Interviewer: A tryptophan in a proline-rich loop marks this site on the target, a tail fiber assembly protein from Enterobacterales.

The target sequence is: KPHFVATFRAKADSEISWRQDAVDAGIATDEETSTLTQWKKYRVLLMRVDTSTAPDIEWPTPPAAQAR

The starting binder, a nanobody numbered sequentially along its chain, is: QVQLQESGGGLVMTGGSLRLSCAVSGRTSSLLVVAWFRQAPGKEREFVSGMQLFVDASYSADSVKDRFTISRDKTKNTVYLQMNSLKPEDTAVYYCAAIERVESYRMGHPSSYSYWGQGTQVTVSS

Here is the predicted structure of the unmutated complex.
């Protein structure tokens, strides 16, 4: 169960990484830029999750765009 | 906008197995969790097993974690509950439920779930 947060974070890192590259390269779309901000907020919220309450953990909601 | 339809319930002897199916349809892209709950007569609805769709990670209640496995077929939008080594105390109506877009959620709390199926009866006889 505790390794769950690491899995969530890895997915968030993946969604952030390529969007950040697009921004840094000056070719990000408006959607990519907006979604990047949402993923960064989500990753911060993941770092704040209290896993000591397992299995009754309160989870933050990932951005909707992750449904790919 | 989301519909959940359970199937696979029935009568089974102690020690037997069943696989429940939950067909998920409608606007499914906003779903965060699909889970199974159960309710025995005279008892409150209790969490059985759930799946975090974002990462395909599953949790099961301690009472069933060694016997029940939740899984998903993304191509069919179907979630399964494989129930092995069934006991009479597993007798209940099993509900599929889903969490949709909320700010935060707790997988084991029925109040987090926006959609519920009609339920399928599982009866385990001795």

How do the two meet?

Designer: Every structure and outcome here is a computed prediction, with no experimental check. The binder's CDR2 rests against the target's helical residues around F8, while CDR3 follows the target loop containing that tryptophan, W59.

Interviewer: The first step is V102T in CDR3, where the valine's backbone hydrogen bonds to target T61. Would binding get stronger?

Designer: Yes, it is predicted to, and this becomes the running best. Threonine keeps the backbone bond. Elsewhere, binder M107 meets target F4, and binder F54 leaves target W39. These contacts don't clearly explain the gain.

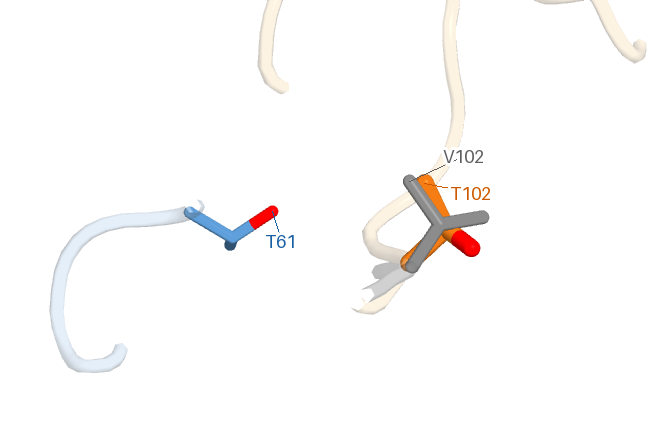
V102T beside target T61, with the old side chain gray, the new one orange and the target blue. Each close-up shows one of several predicted models, with close polar atoms joined by dashes; the description keeps to bonds found in a majority of the models.

Interviewer: Take L32V+F54Y+R106S. In CDR1, L32 rests on target T61 and P62; in CDR2, F54 lies against target F8, K11 and P62; in CDR3, R106 forms a salt bridge with target E58. Better, worse or a tie?

Designer: Far worse, by prediction, so none is kept. V32 only grazes target T61, Y54 sits against target P62 and Q66, and S106 hydrogen bonds to the target backbone at D56 and I57. Binder R101 gains target P63, but binder Q52 and M107 leave target F4. Losing helix packing and the salt bridge probably hurts, though no single replacement can be blamed.

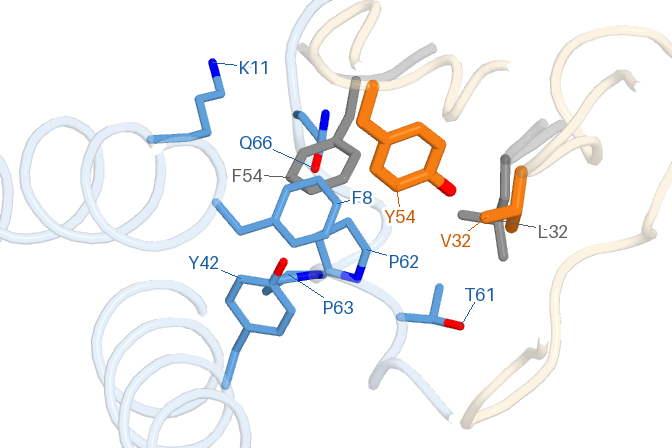
F54Y+L32V with target F8, K11, Y42, T61, P62, P63 and Q66.

Interviewer: H109 in CDR3 touches target D56 and hydrogen bonds to it. Would H109R tighten or loosen the grip?

Designer: Tighten it, in the model, so it joins the running best. Arginine forms a salt bridge with target D56. Histidine is mostly uncharged at neutral pH, so a dependable positive charge likely suits that aspartate better.

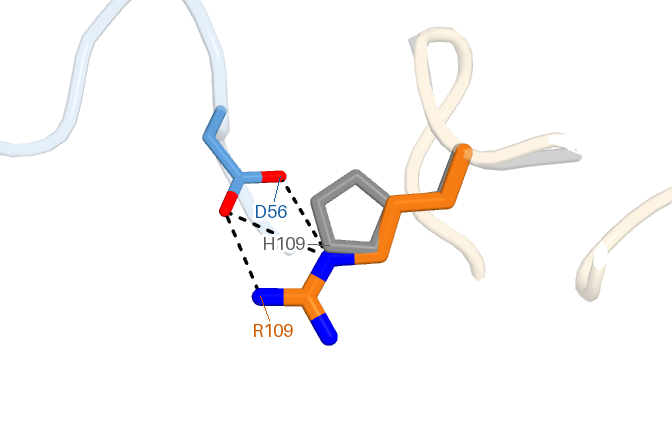
H109R beside target D56.

Interviewer: R101 in CDR3 lies against target T61 and A64 and hydrogen bonds to the backbone of target P62. Which direction does binding move with R101D?

Designer: Sharply downward, as computed, so arginine stays. Aspartate only brushes target T61 and R68, although binder R106 gains contact with target D56. The short acidic side chain cannot donate a hydrogen bond to a backbone carbonyl, and probably lacks the reach to replace arginine's packing.

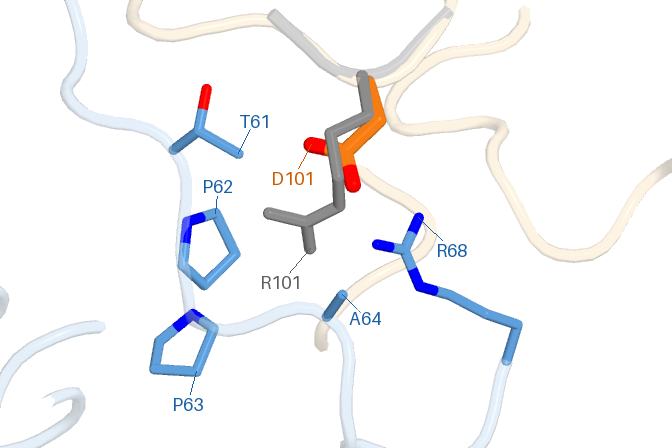
R101D with target T61, P62, P63, A64 and R68.

Interviewer: A57 in CDR2 touches target F4. If the binder carried A57W, would it bind more strongly?

Designer: No, predicted binding weakens instead, and alanine stays. Tryptophan reaches target F4 and F8, but binder Q52 and F54 lose F8, and binder V55 loses target T7. The large ring seems to crowd out its neighbors.

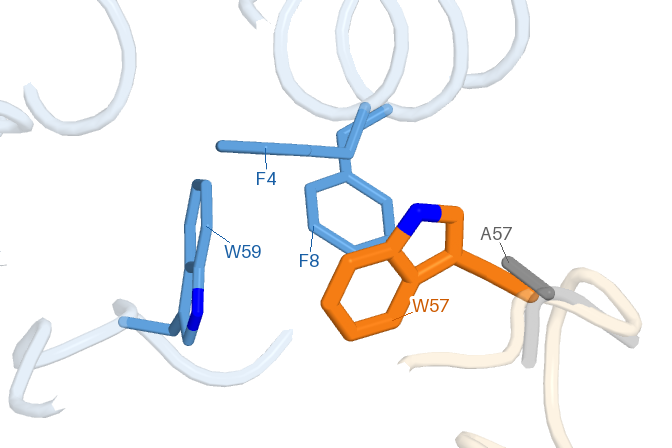
A57W with target F4, F8 and W59.

Interviewer: V55, also in CDR2, sits against target T7, F8 and K11. How would you tag V55F: better, worse or tie?

Designer: Worse, in the prediction, so it is dropped. Phenylalanine contacts target F8, K11, Y42 and P62, giving up T7, while binder F54 loses F8. Binder Y105 picks up target P60, and binder R106 target D56. The new ring may compete for the space F54 uses.

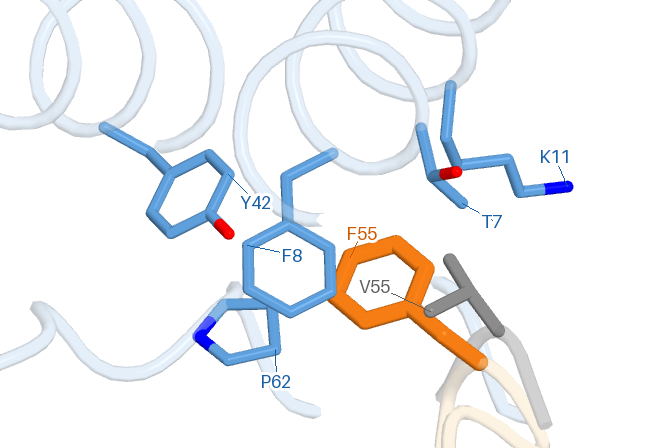
V55F with target T7, F8, K11, Y42 and P62.

Interviewer: Q52 in CDR2 leans on target F8. Does Q52F tighten the hold or loosen it?

Designer: It tightens the modelled hold and enters the running best. Phenylalanine nestles against target F4, F8 and W59, and binder Y105 gains target P60. A nonpolar ring likely fits this aromatic cluster better than a polar amide does, touching both helix and loop.

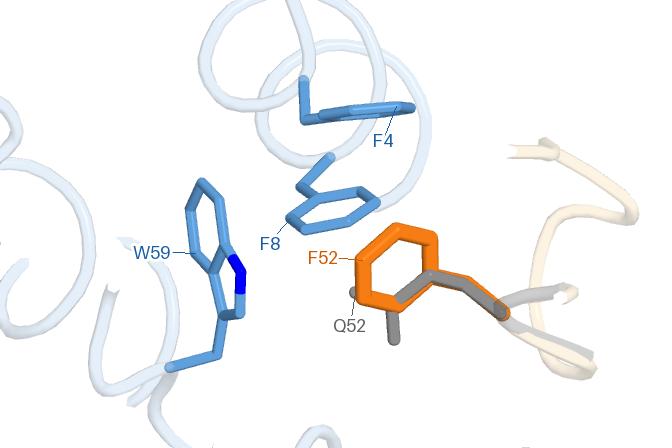
Q52F with target F4, F8 and W59.

Interviewer: S58 in CDR2 only skims target F4. Which way does S58T move binding?

Designer: Nowhere; the prediction stays about flat, and serine remains. Threonine skims target F4 too, so its extra methyl apparently finds little to rest on.

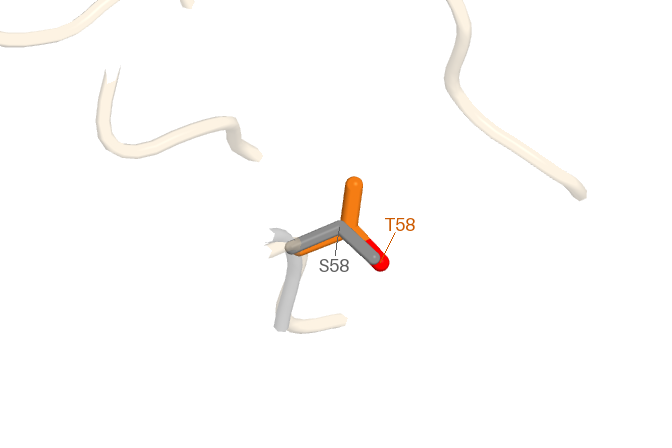
S58T, with no target residue close enough to draw.

Interviewer: Binder F54 now contacts target F8, K11, Y42 and P62. Would F54Y alone strengthen binding?

Designer: No, it is expected to weaken it, so phenylalanine stays. Tyrosine keeps target F8 and P62 but loses K11 and Y42, and binder Y105 leaves target P60. The added hydroxyl may be hard to accommodate in this largely nonpolar spot. That could account for part of the earlier combined loss.

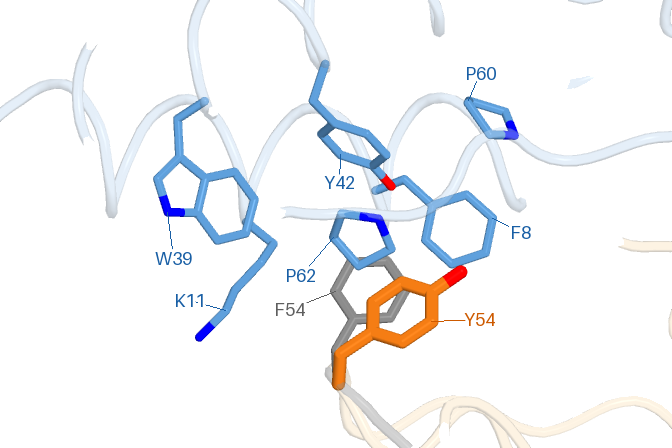
F54Y with target F8, K11, W39, Y42, P60 and P62.

Interviewer: L32 in CDR1 rests on target T61. Is L32I better, worse or tied?

Designer: A predicted tie, leaving the running best unchanged. Isoleucine also rests on target T61, though binder Y105 loses target P60. These similarly sized side chains seem interchangeable here.

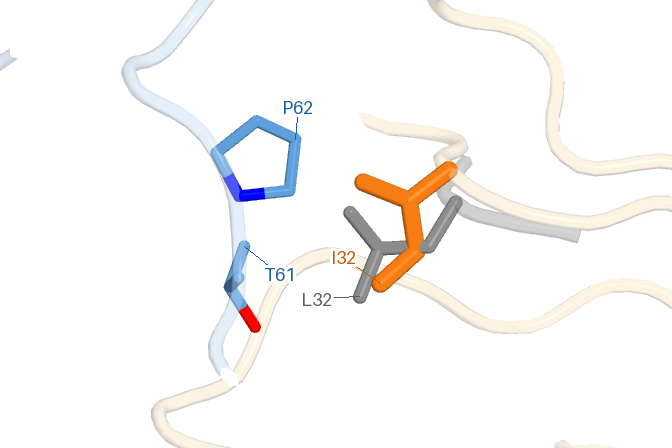
L32I with target T61 and P62.

Interviewer: Back to binder A57, against target F4. Would A57L tighten or loosen the grip?

Designer: Neither, likely, going by the model, so it isn't kept. Leucine touches target F4, T7 and F8, but binder F52 loses F4. As with tryptophan, added bulk appears to win contacts at a neighbor's expense, though leucine is tolerated.

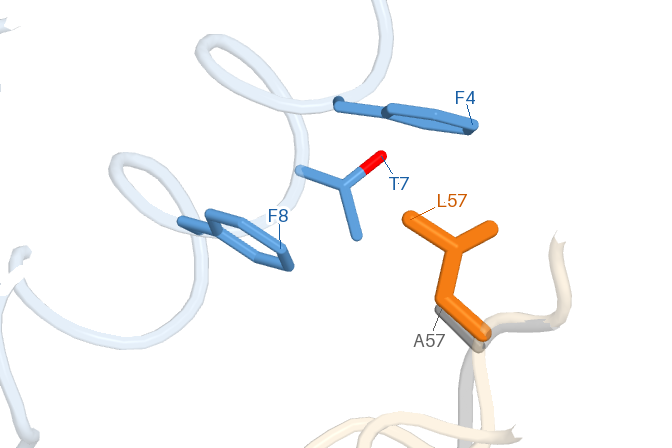
A57L with target F4, T7 and F8.

Interviewer: L32N puts a polar residue where the binder's leucine meets target T61. Where does binding go?

Designer: Computed binding stays about level, and leucine remains. Asparagine makes only glancing contact with target T61 and P62, while binder R101 gains target P63 and binder Y105 gains target T61. Together with the isoleucine result, this suggests that packing from position 32 contributes little or is easily made up elsewhere.

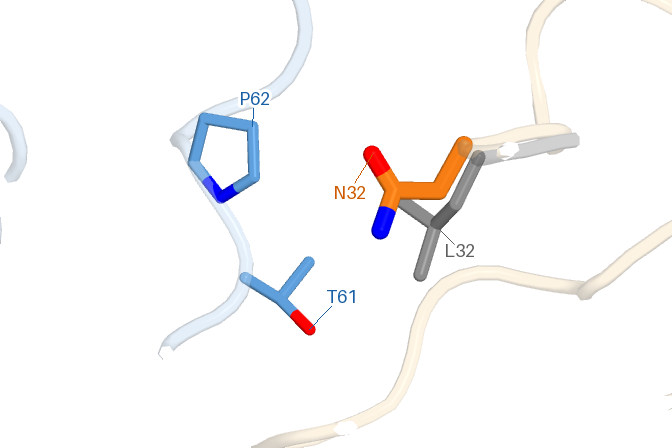
L32N with target T61 and P62.

Interviewer: Binder S58 still hardly reaches target F4. Would binding get stronger with S58Q?

Designer: No, it is predicted to stay about the same, so the replacement is set aside. Glutamine is longer yet still only brushes target F4, probably because this position lies at the fringe of the interface.

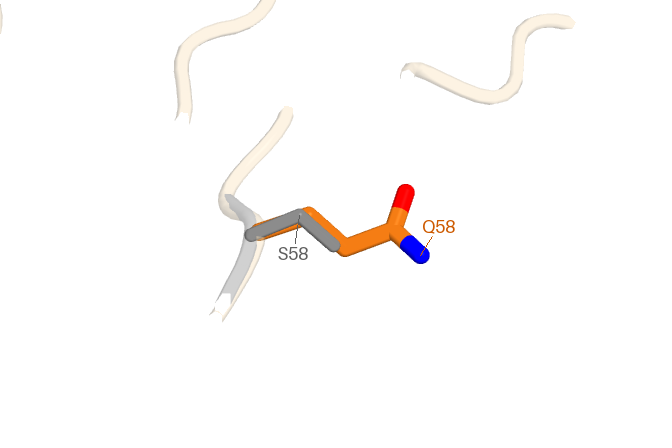
S58Q, with no target residue near enough to show.

Interviewer: T102 in CDR3 hydrogen bonds through its backbone to target T61. Tag T102G: better, worse or tie?

Designer: Tie, as modelled, and threonine stays. Glycine makes the same bond, which needs no side chain. Since glycine matches threonine, the earlier gain may owe more to removing valine than to adding a hydroxyl.

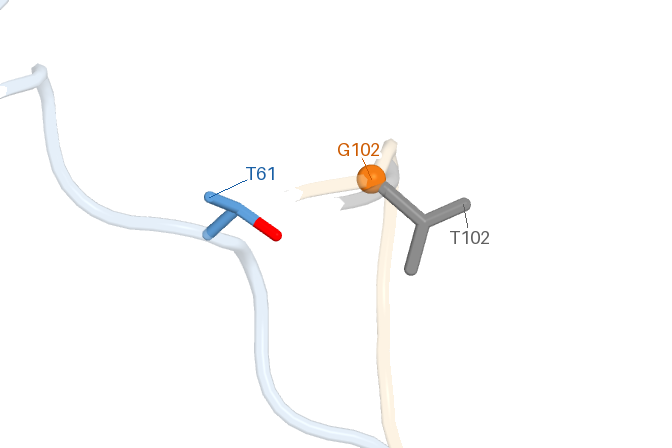
T102G beside target T61.

Interviewer: Consider S58T+S104G+G108I. In CDR2, S58 grazes target F4. In CDR3, S104 touches and hydrogen bonds to target E58, while G108 has no consistent partner. Tighter or looser?

Designer: Tighter, by prediction, and all three join the running best. I108 settles against target P55 and D56, and binder R106 gains a hydrogen bond to the D56 backbone. G104 only skims target E58, W59 and T61, and T58 still grazes target F4. The isoleucine's packing may help, as may glycine's flexibility. S58T alone is a tie, but the other two are never separated, so neither can take the credit.

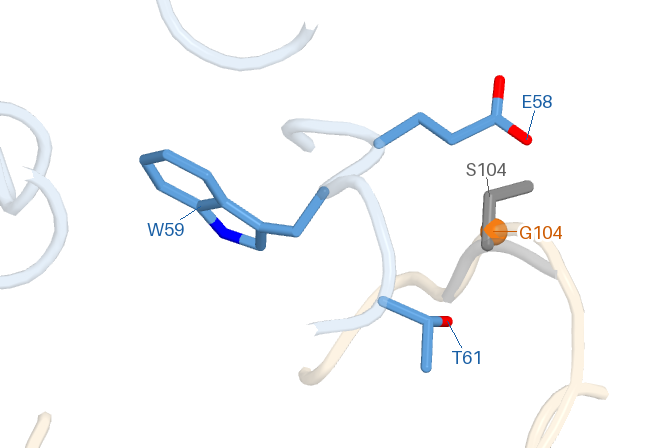
S104G with target E58, W59 and T61.

Interviewer: Y105 in CDR3 pairs backbone to backbone with target W59 and lies along target W59, P60 and T61. Which direction does binding move with Y105S?

Designer: Steeply downward, in the prediction, so tyrosine stays. Serine keeps the backbone hydrogen bond but loses the packing, while binder Y59 picks up target K1. The backbone bond alone seems insufficient without a large side chain covering this stretch of loop.

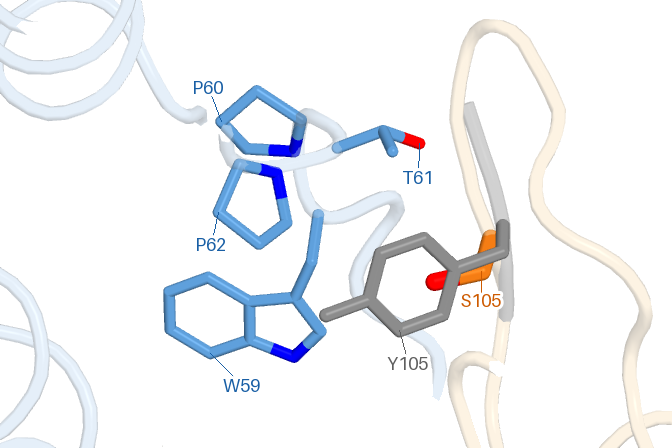
Y105S with target W59, P60, T61 and P62.

Interviewer: Which design is best overall?

Designer: The one carrying Q52F+S58T+V102T+S104G+G108I+H109R. It is predicted to bind far better than the start, and its interface is modelled with confidence.

Its sequence is: QVQLQESGGGLVMTGGSLRLSCAVSGRTSSLLVVAWFRQAPGKEREFVSGMFLFVDATYSADSVKDRFTISRDKTKNTVYLQMNSLKPEDTAVYYCAAIERTEGYRMIRPSSYSYWGQGTQVTVSS

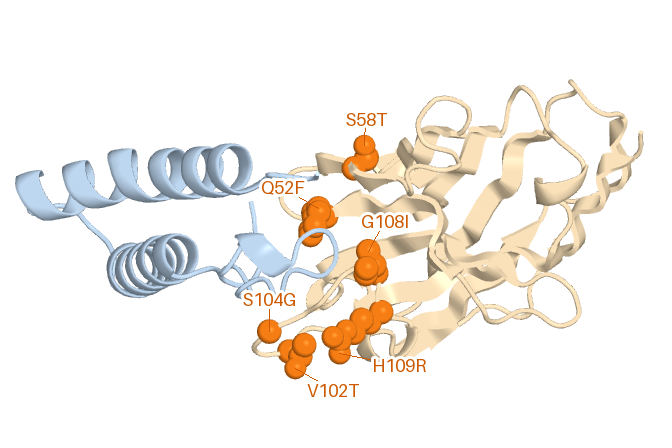
The whole final complex, with the target pale blue, the binder pale orange and side chains that differ from the start as orange spheres.

Interviewer: So what does this target want from a binder?

Designer: On the helical side, the predictions favor nonpolar side chains sized to fit together. Binder F52 meets the target's F4, F8 and W59 cluster, and binder F54 lies against target F8, K11, Y42 and P62. Modest neighbors, valine at 55 and alanine at 57, appear to leave those rings room.

Along the target loop, they favor backbone hydrogen bonds from binder 102, 103 and 105 to target T61 and W59, with the ring of binder Y105 lying across the loop and binder R101 reaching the target P62 backbone. Positive charge suits the acidic patch, where binder R109 pairs with target D56, and binder R106 with target D56 and E58. Glycine at 104 and isoleucine at 108 are supported only as part of a combination, and binder positions 32 and 58 look tolerant.

The predictions argue against tyrosine at binder 54, large rings at 55 or 57, aspartate at 101 and serine at 105. A bigger side chain is best judged by what its neighbors lose as well as by what it touches.